# Nanobody design against the enamine deaminase RidA

The target is the enamine deaminase RidA from Alphaproteobacteria.

Target sequence: MPLSRGVAAGGFIFVSGQLGFGPDGELVEGGVSVQTQKTLLNIEAILQQAGATLDDVVKVTGWLASETDFPLFNEVYGAFFKFSPPARSMVVSKLLIPGALVELEAVAVCKT

Starting nanobody, numbered sequentially along the chain: EVQLVESGGGLVQAGGSLRLSCVASGIDSSRGFIAWYRQPPGNERDWVATIIKDVTLRADSVKGRFTVSRDNAKNTLYLQMNSLEPEDTATYYCWDFDVSIWGQGTLVTVSS

In silico complex, binder last:
Amino acid sequence: MPLSRGVAAGGFIFVSGQLGFGPDGELVEGGVSVQTQKTLLNIEAILQQAGATLDDVVKVTGWLASETDFPLFNEVYGAFFKFSPPARSMVVSKLLIPGALVELEAVAVCKT
Amino acid sequence: EVQLVESGGGLVQAGGSLRLSCVASGIDSSRGFIAWYRQPPGNERDWVATIIKDVTLRADSVKGRFTVSRDNAKNTLYLQMNSLEPEDTATYYCWDFDVSIWGQGTLVTVSS
């Protein structure tokens, strides 16, 4: 894929859209709830390579395959962003990966 | 070698309680990304609960009745199941988000 997982620029870390892929390269079982959990963990893994965590995220943009999944998505999302949640945009869209229910990208602040 | 071993299953009457254990070996417990799933007879596996570091999440069907916890010194995840119902009858599995490995499962049967 012609993309970087994360790019540091201008004091920020830009994380490419992540899906709920496990280490075997397959989407995790458990529907949008578990896919959201793994998506956020995948974002954090990328941030950690740059010395950051989800606590440093200031913007999330997300795509859901179905609007009926939003309540379950939002419950999981809120558990990861309990304090000072980032700015957020969410829309419904067809996702490119078959079986994917959620895709998230993130922008975090670099810790210097 | 990575292994997850579940235990604590058995036969219990409705309204009763059980505590399941999942002992992990060969896994860095400091990452702590483990979930409980269950597979009712003749059905697909359903997500039950996840513990990620100090964050816990549970499926709506078990909220208020099941509690997940972890003992890092013993590298063990627990599922405390209270107010059990016949619908909770299933084989219970633990699963690690980082290595995508299932345990062998422990059977819980709830009689009416």

Every structure and every effect on binding described here comes from calculation, not experiment.

Round 1. V55E + F97N is predicted to bind more weakly than the starting design. Binder V55 in CDR2 rests on target A79, and F97 in CDR3 lies against target V34, K38 and L41. Polar replacements probably suit these largely nonpolar contacts poorly, but the variant cannot be placed reliably and neither change is tested alone.

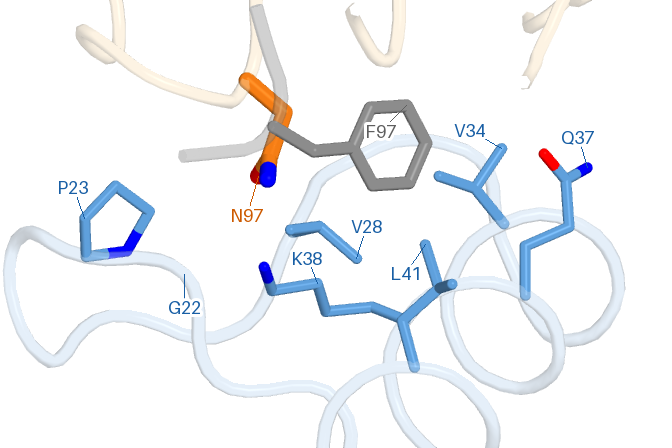
F97N near target V34, K38 and L41, with the old side chain gray, the new one orange and target residues blue. Each close-up shows one of several predicted models, with close polar atoms joined by dashes; a bond that most other predictions lack is treated as absent in the text.

Round 2. The calculation disfavors L57H + S100N. In the starting design, still the current lead, L57 sits against target Q37, V76 and A79, while S100 meets the target loop at P23 and D24. Histidine may be a poor substitute for leucine on that mostly aliphatic patch, although the new contacts are uncertain and S100N could also contribute.

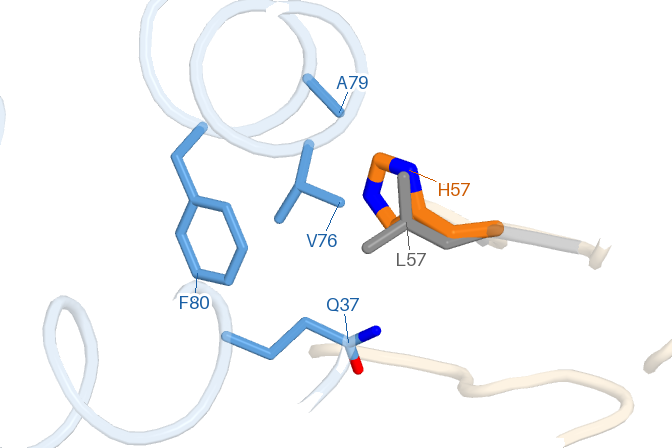
L57H, overlaid on the earlier design's pose, with target Q37, V76, A79 and F80.

Round 3. I52V + V99F gives a predicted loss. Binder I52 contacts target Q37, L41 and F80, whereas V99 only grazes target P23. The pair removes a carbon from a well-used side chain and adds a ring at the margin. Without a dependable model of the complex, either could be responsible.

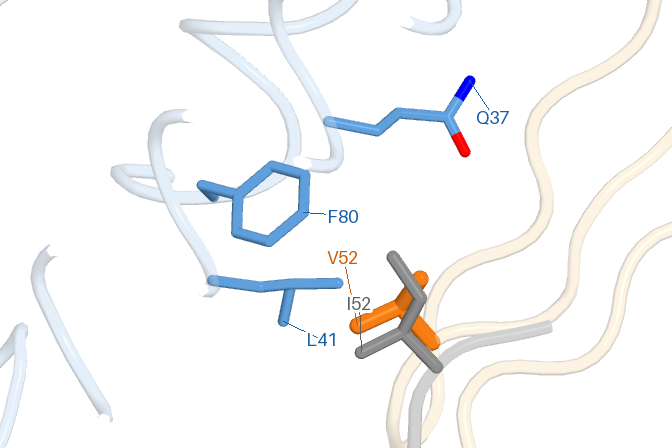
I52V beside target Q37, L41 and F80.

Round 4. For S100Y, the predicted effect is negative. The binder's small serine fits against target P23 and D24, and a phenol ring may be too bulky there. The loss belongs to this single change, though where the tyrosine would lie is unresolved.

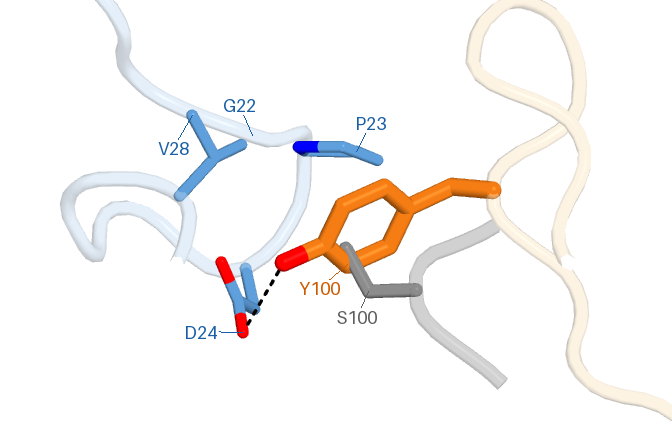
S100Y with target G22, P23, D24 and V28.

Round 5. F97W is disfavored by the calculation. Binder F97 covers V34, K38 and L41 along one face of a target helix. Tryptophan keeps the aromatic character, so its greater size or different shape is the likelier problem, but no reliable structure confirms this.

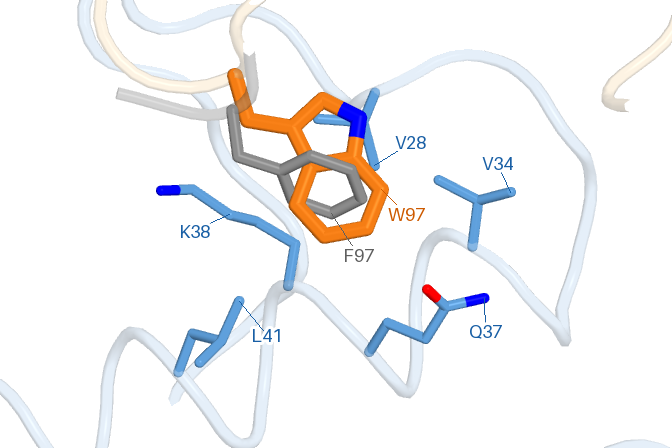
F97W facing target V34, Q37, K38 and L41.

Round 6. I52Y brings a large predicted gain and becomes the current lead. The tyrosine gives up isoleucine's contact with target Q37, keeps L41 and F80, and adds a hydrogen bond to target E44. Its ring and hydroxyl appear well matched to a hydrophobic patch with an acidic rim. Elsewhere, binder F33 and V55 now reach target F80, and binder D98 forms a salt bridge with target K38, so some of the benefit may come from a better overall fit.

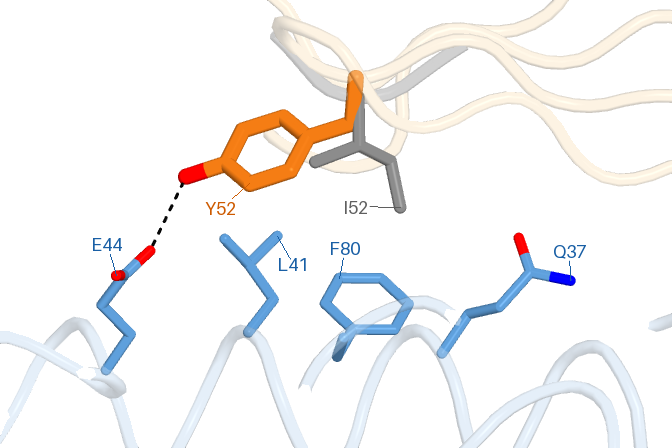
I52Y among target Q37, L41, E44 and F80.

Round 7. K53S + D98N leaves predicted binding about the same, and the current lead stays. Two salt bridges disappear, from binder K53 to target E44 and from binder D98 to target K38. S53 finds no lasting partner, and N98 only brushes target P23 and K38. These ion pairs may be worth little, as is common where water competes for charged groups, although opposing effects could also cancel.

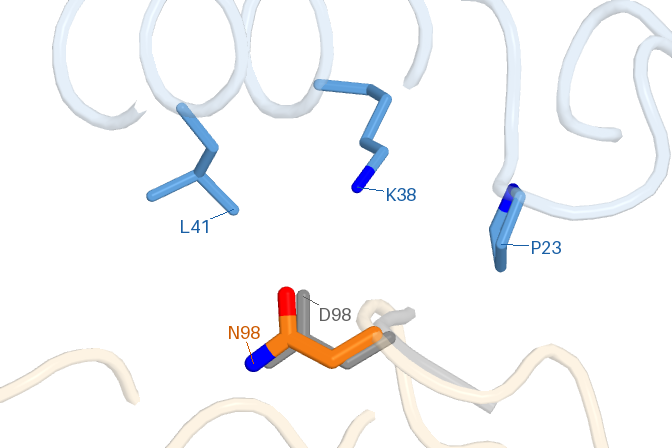
D98N near target P23, K38 and L41.

Round 8. T50S + S100K is predicted to bind far more weakly. Binder T50 both touches and hydrogen bonds to target Q37, and S100 lies against target P23. Serine keeps the hydroxyl at 50 but loses a methyl group, while lysine puts a long charged chain by the target loop. Either might spoil the fit, and the bound arrangement is too uncertain to tell.

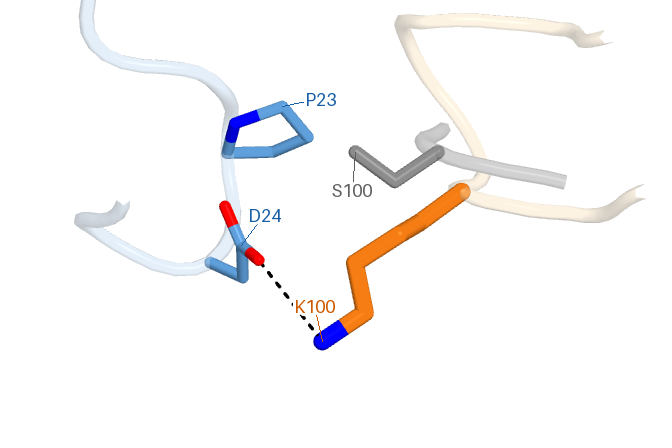
S100K beside target P23 and D24.

Round 9. A large predicted loss follows from Y52V + L57A. Valine cannot make the hydrogen bond from binder Y52 to target E44 and offers less surface to L41 and F80. Alanine removes most of the side chain that meets target Q37, V76 and A79. The variant has no trustworthy placement, plausibly because two CDR2 contact points shrink at once.

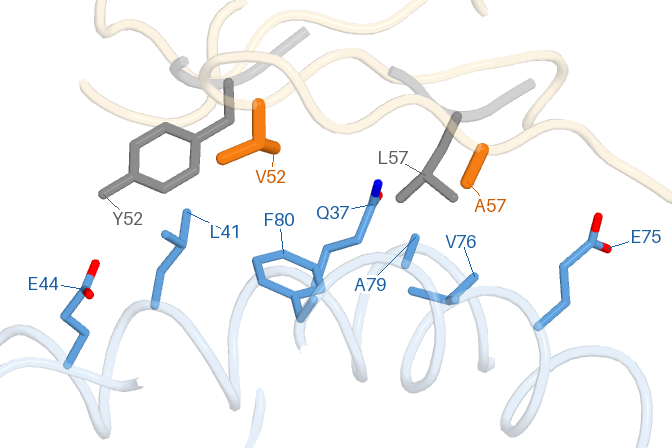
Y52V + L57A with target Q37, L41, E44, V76, A79 and F80.

Round 10. D54Y + S100R is strongly disfavored by the calculation. Binder D54 has no consistent target contact in the current lead, while S100 touches target P23. Arginine may crowd the loop, in keeping with round 4, but the new contacts are unknown and D54Y may share the cost.

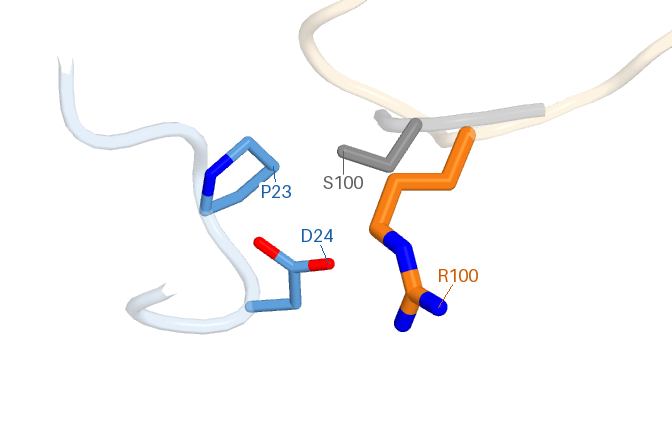
S100R next to target P23 and D24.

Round 11. L57M has a negative predicted effect. Methionine retains leucine's contacts with target Q37, V76 and A79 and also reaches F80, while binder V55 loses its own contact with that ring. The longer, more flexible chain may simply displace a neighbor while fitting less snugly than branched leucine.

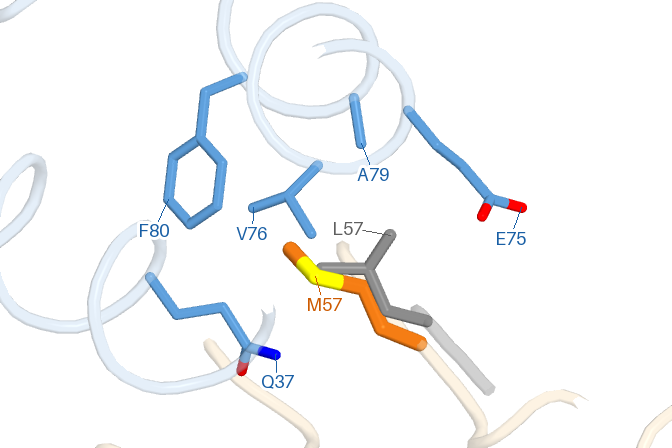
L57M against target Q37, V76, A79 and F80.

Round 12. V55I + V99R is predicted to bind more tightly, and both changes enter the current lead. Binder I55 meets target A79 and F80 as valine does, and position 99 still only skims target P23. The extra carbon at 55 may fill the hydrophobic patch better, or arginine may suit the acidic surroundings of the target loop. The contacts do not settle it, especially as binder Y52 loses target L41 and binder D98 loses its salt bridge to target K38.

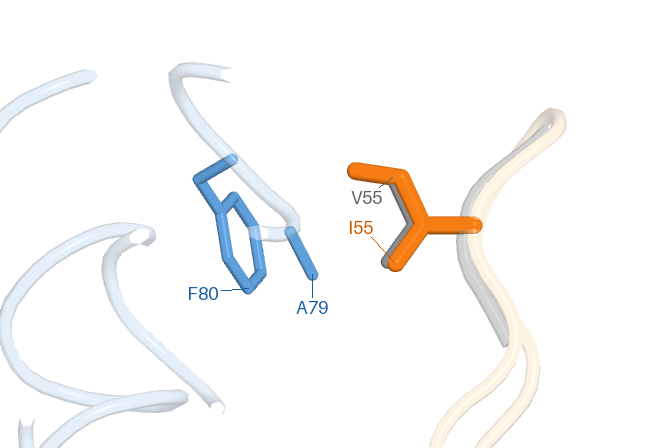
V55I beside target A79 and F80.

Round 13. The calculation favors F33V, which is carried forward. In CDR1, phenylalanine touches target Q37, L41 and F80, whereas valine touches only L41. In exchange, binder Y52 settles against target L41 and E44, and binder F97 regains L41. Removing the ring seems to let its neighbors sit closer to the target helix.

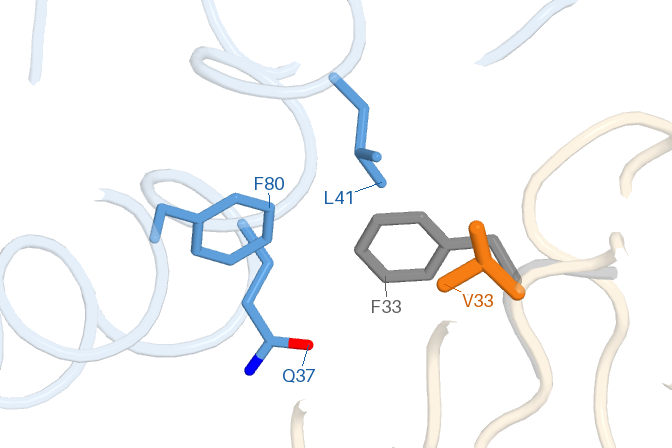
F33V facing target Q37, L41 and F80.

Round 14. S100D produces a predicted loss. The aspartate still contacts target P23 but brings a negative charge close to target D24, and binder Y52 loses its packing against target E44. Repulsion is a likely contributor. Since neutral and positive replacements also appear only in losing variants, serine's small size probably matters too.

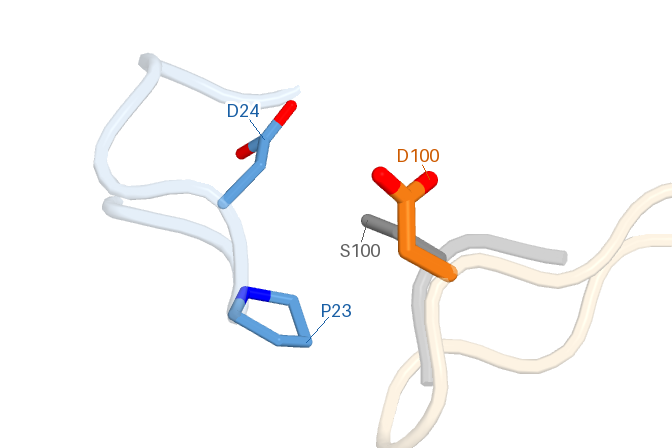
S100D near target P23 and D24.

Round 15. With L57S, the predicted effect is strongly negative. A short polar serine is unlikely to cover target Q37, V76 and A79 as leucine does, and no convincing bound arrangement emerges. Together with the histidine, alanine and methionine variants, this suggests that binder position 57 needs both leucine's hydrophobicity and its shape.

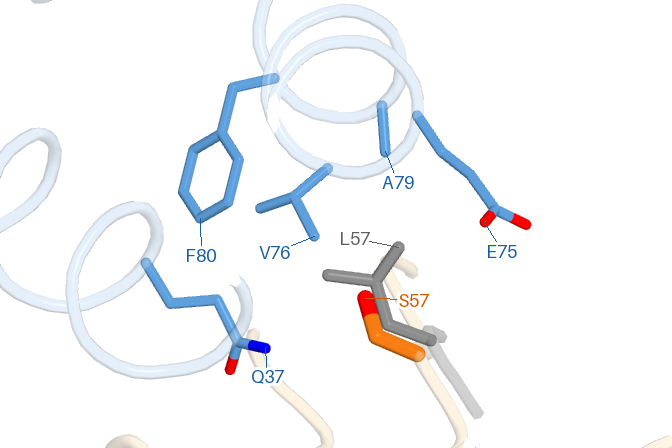
L57S with target Q37, V76, A79 and F80.

Round 16. G32A + F97M yields a predicted gain, and both changes are kept. Binder position 32 makes no stable target contact before or after. F97 touches target V34, Q37, K38 and L41, with a backbone hydrogen bond to K38, while M97 keeps only the packing against Q37 and K38. The salt bridge from binder D98 to target K38 returns, and that from binder K53 to target E44 goes. Methionine may adapt better to the helix, or alanine may stiffen CDR1, but the contacts alone do not explain the gain.

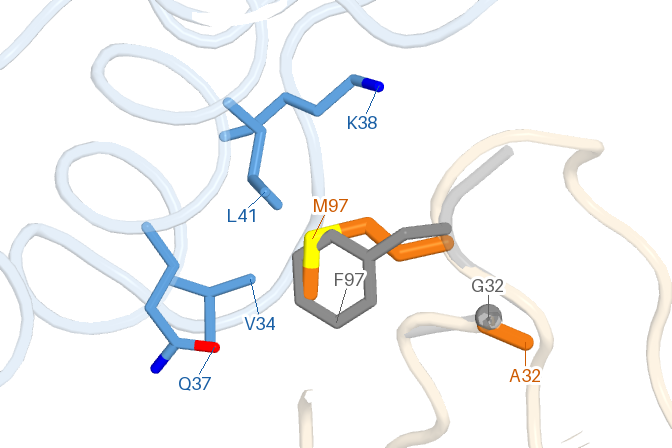
G32A + F97M with target V34, Q37, K38 and L41.

The best design overall carries G32A + F33V + I52Y + V55I + F97M + V99R. Its interface is modelled with confidence, and it is predicted to bind far more tightly than the starting nanobody.

Final sequence: EVQLVESGGGLVQAGGSLRLSCVASGIDSSRAVIAWYRQPPGNERDWVATIYKDITLRADSVKGRFTVSRDNAKNTLYLQMNSLEPEDTATYYCWDMDRSIWGQGTLVTVSS

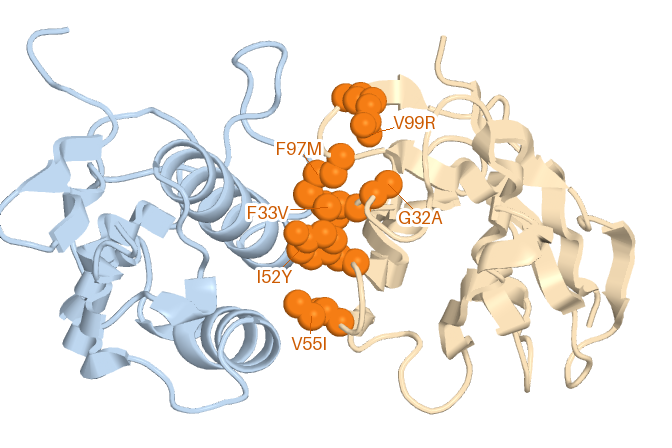
The whole final complex, with the target pale blue, the binder pale orange and side chains that differ from the start as orange spheres.

The predictions favor a binder whose CDR2 covers the helical surface formed by target Q37, L41, V76, A79 and F80. The clearest preferences are tyrosine at 52, which joins hydrophobic contact to a hydrogen bond with target E44, leucine at 57, and a compact valine at 33 in CDR1. Isoleucine at 55 and methionine at 97 are favored only as members of pairs, with R99 and A32 respectively. Beside target P23, no tested replacement improves on serine at 100.

The modelled interface also keeps binder T50 on target Q37, along with untested framework contacts: Y37 and R45 with target E29, W47 with target S33 and V34, and K63 with target E75. The calculations argue against small or polar residues at 57, valine at 52, tryptophan at 97, and bulky or acidic residues at 100. They appear to reward well-fitted side chains on the target helices more than the salt bridges from binder positions 53 and 98.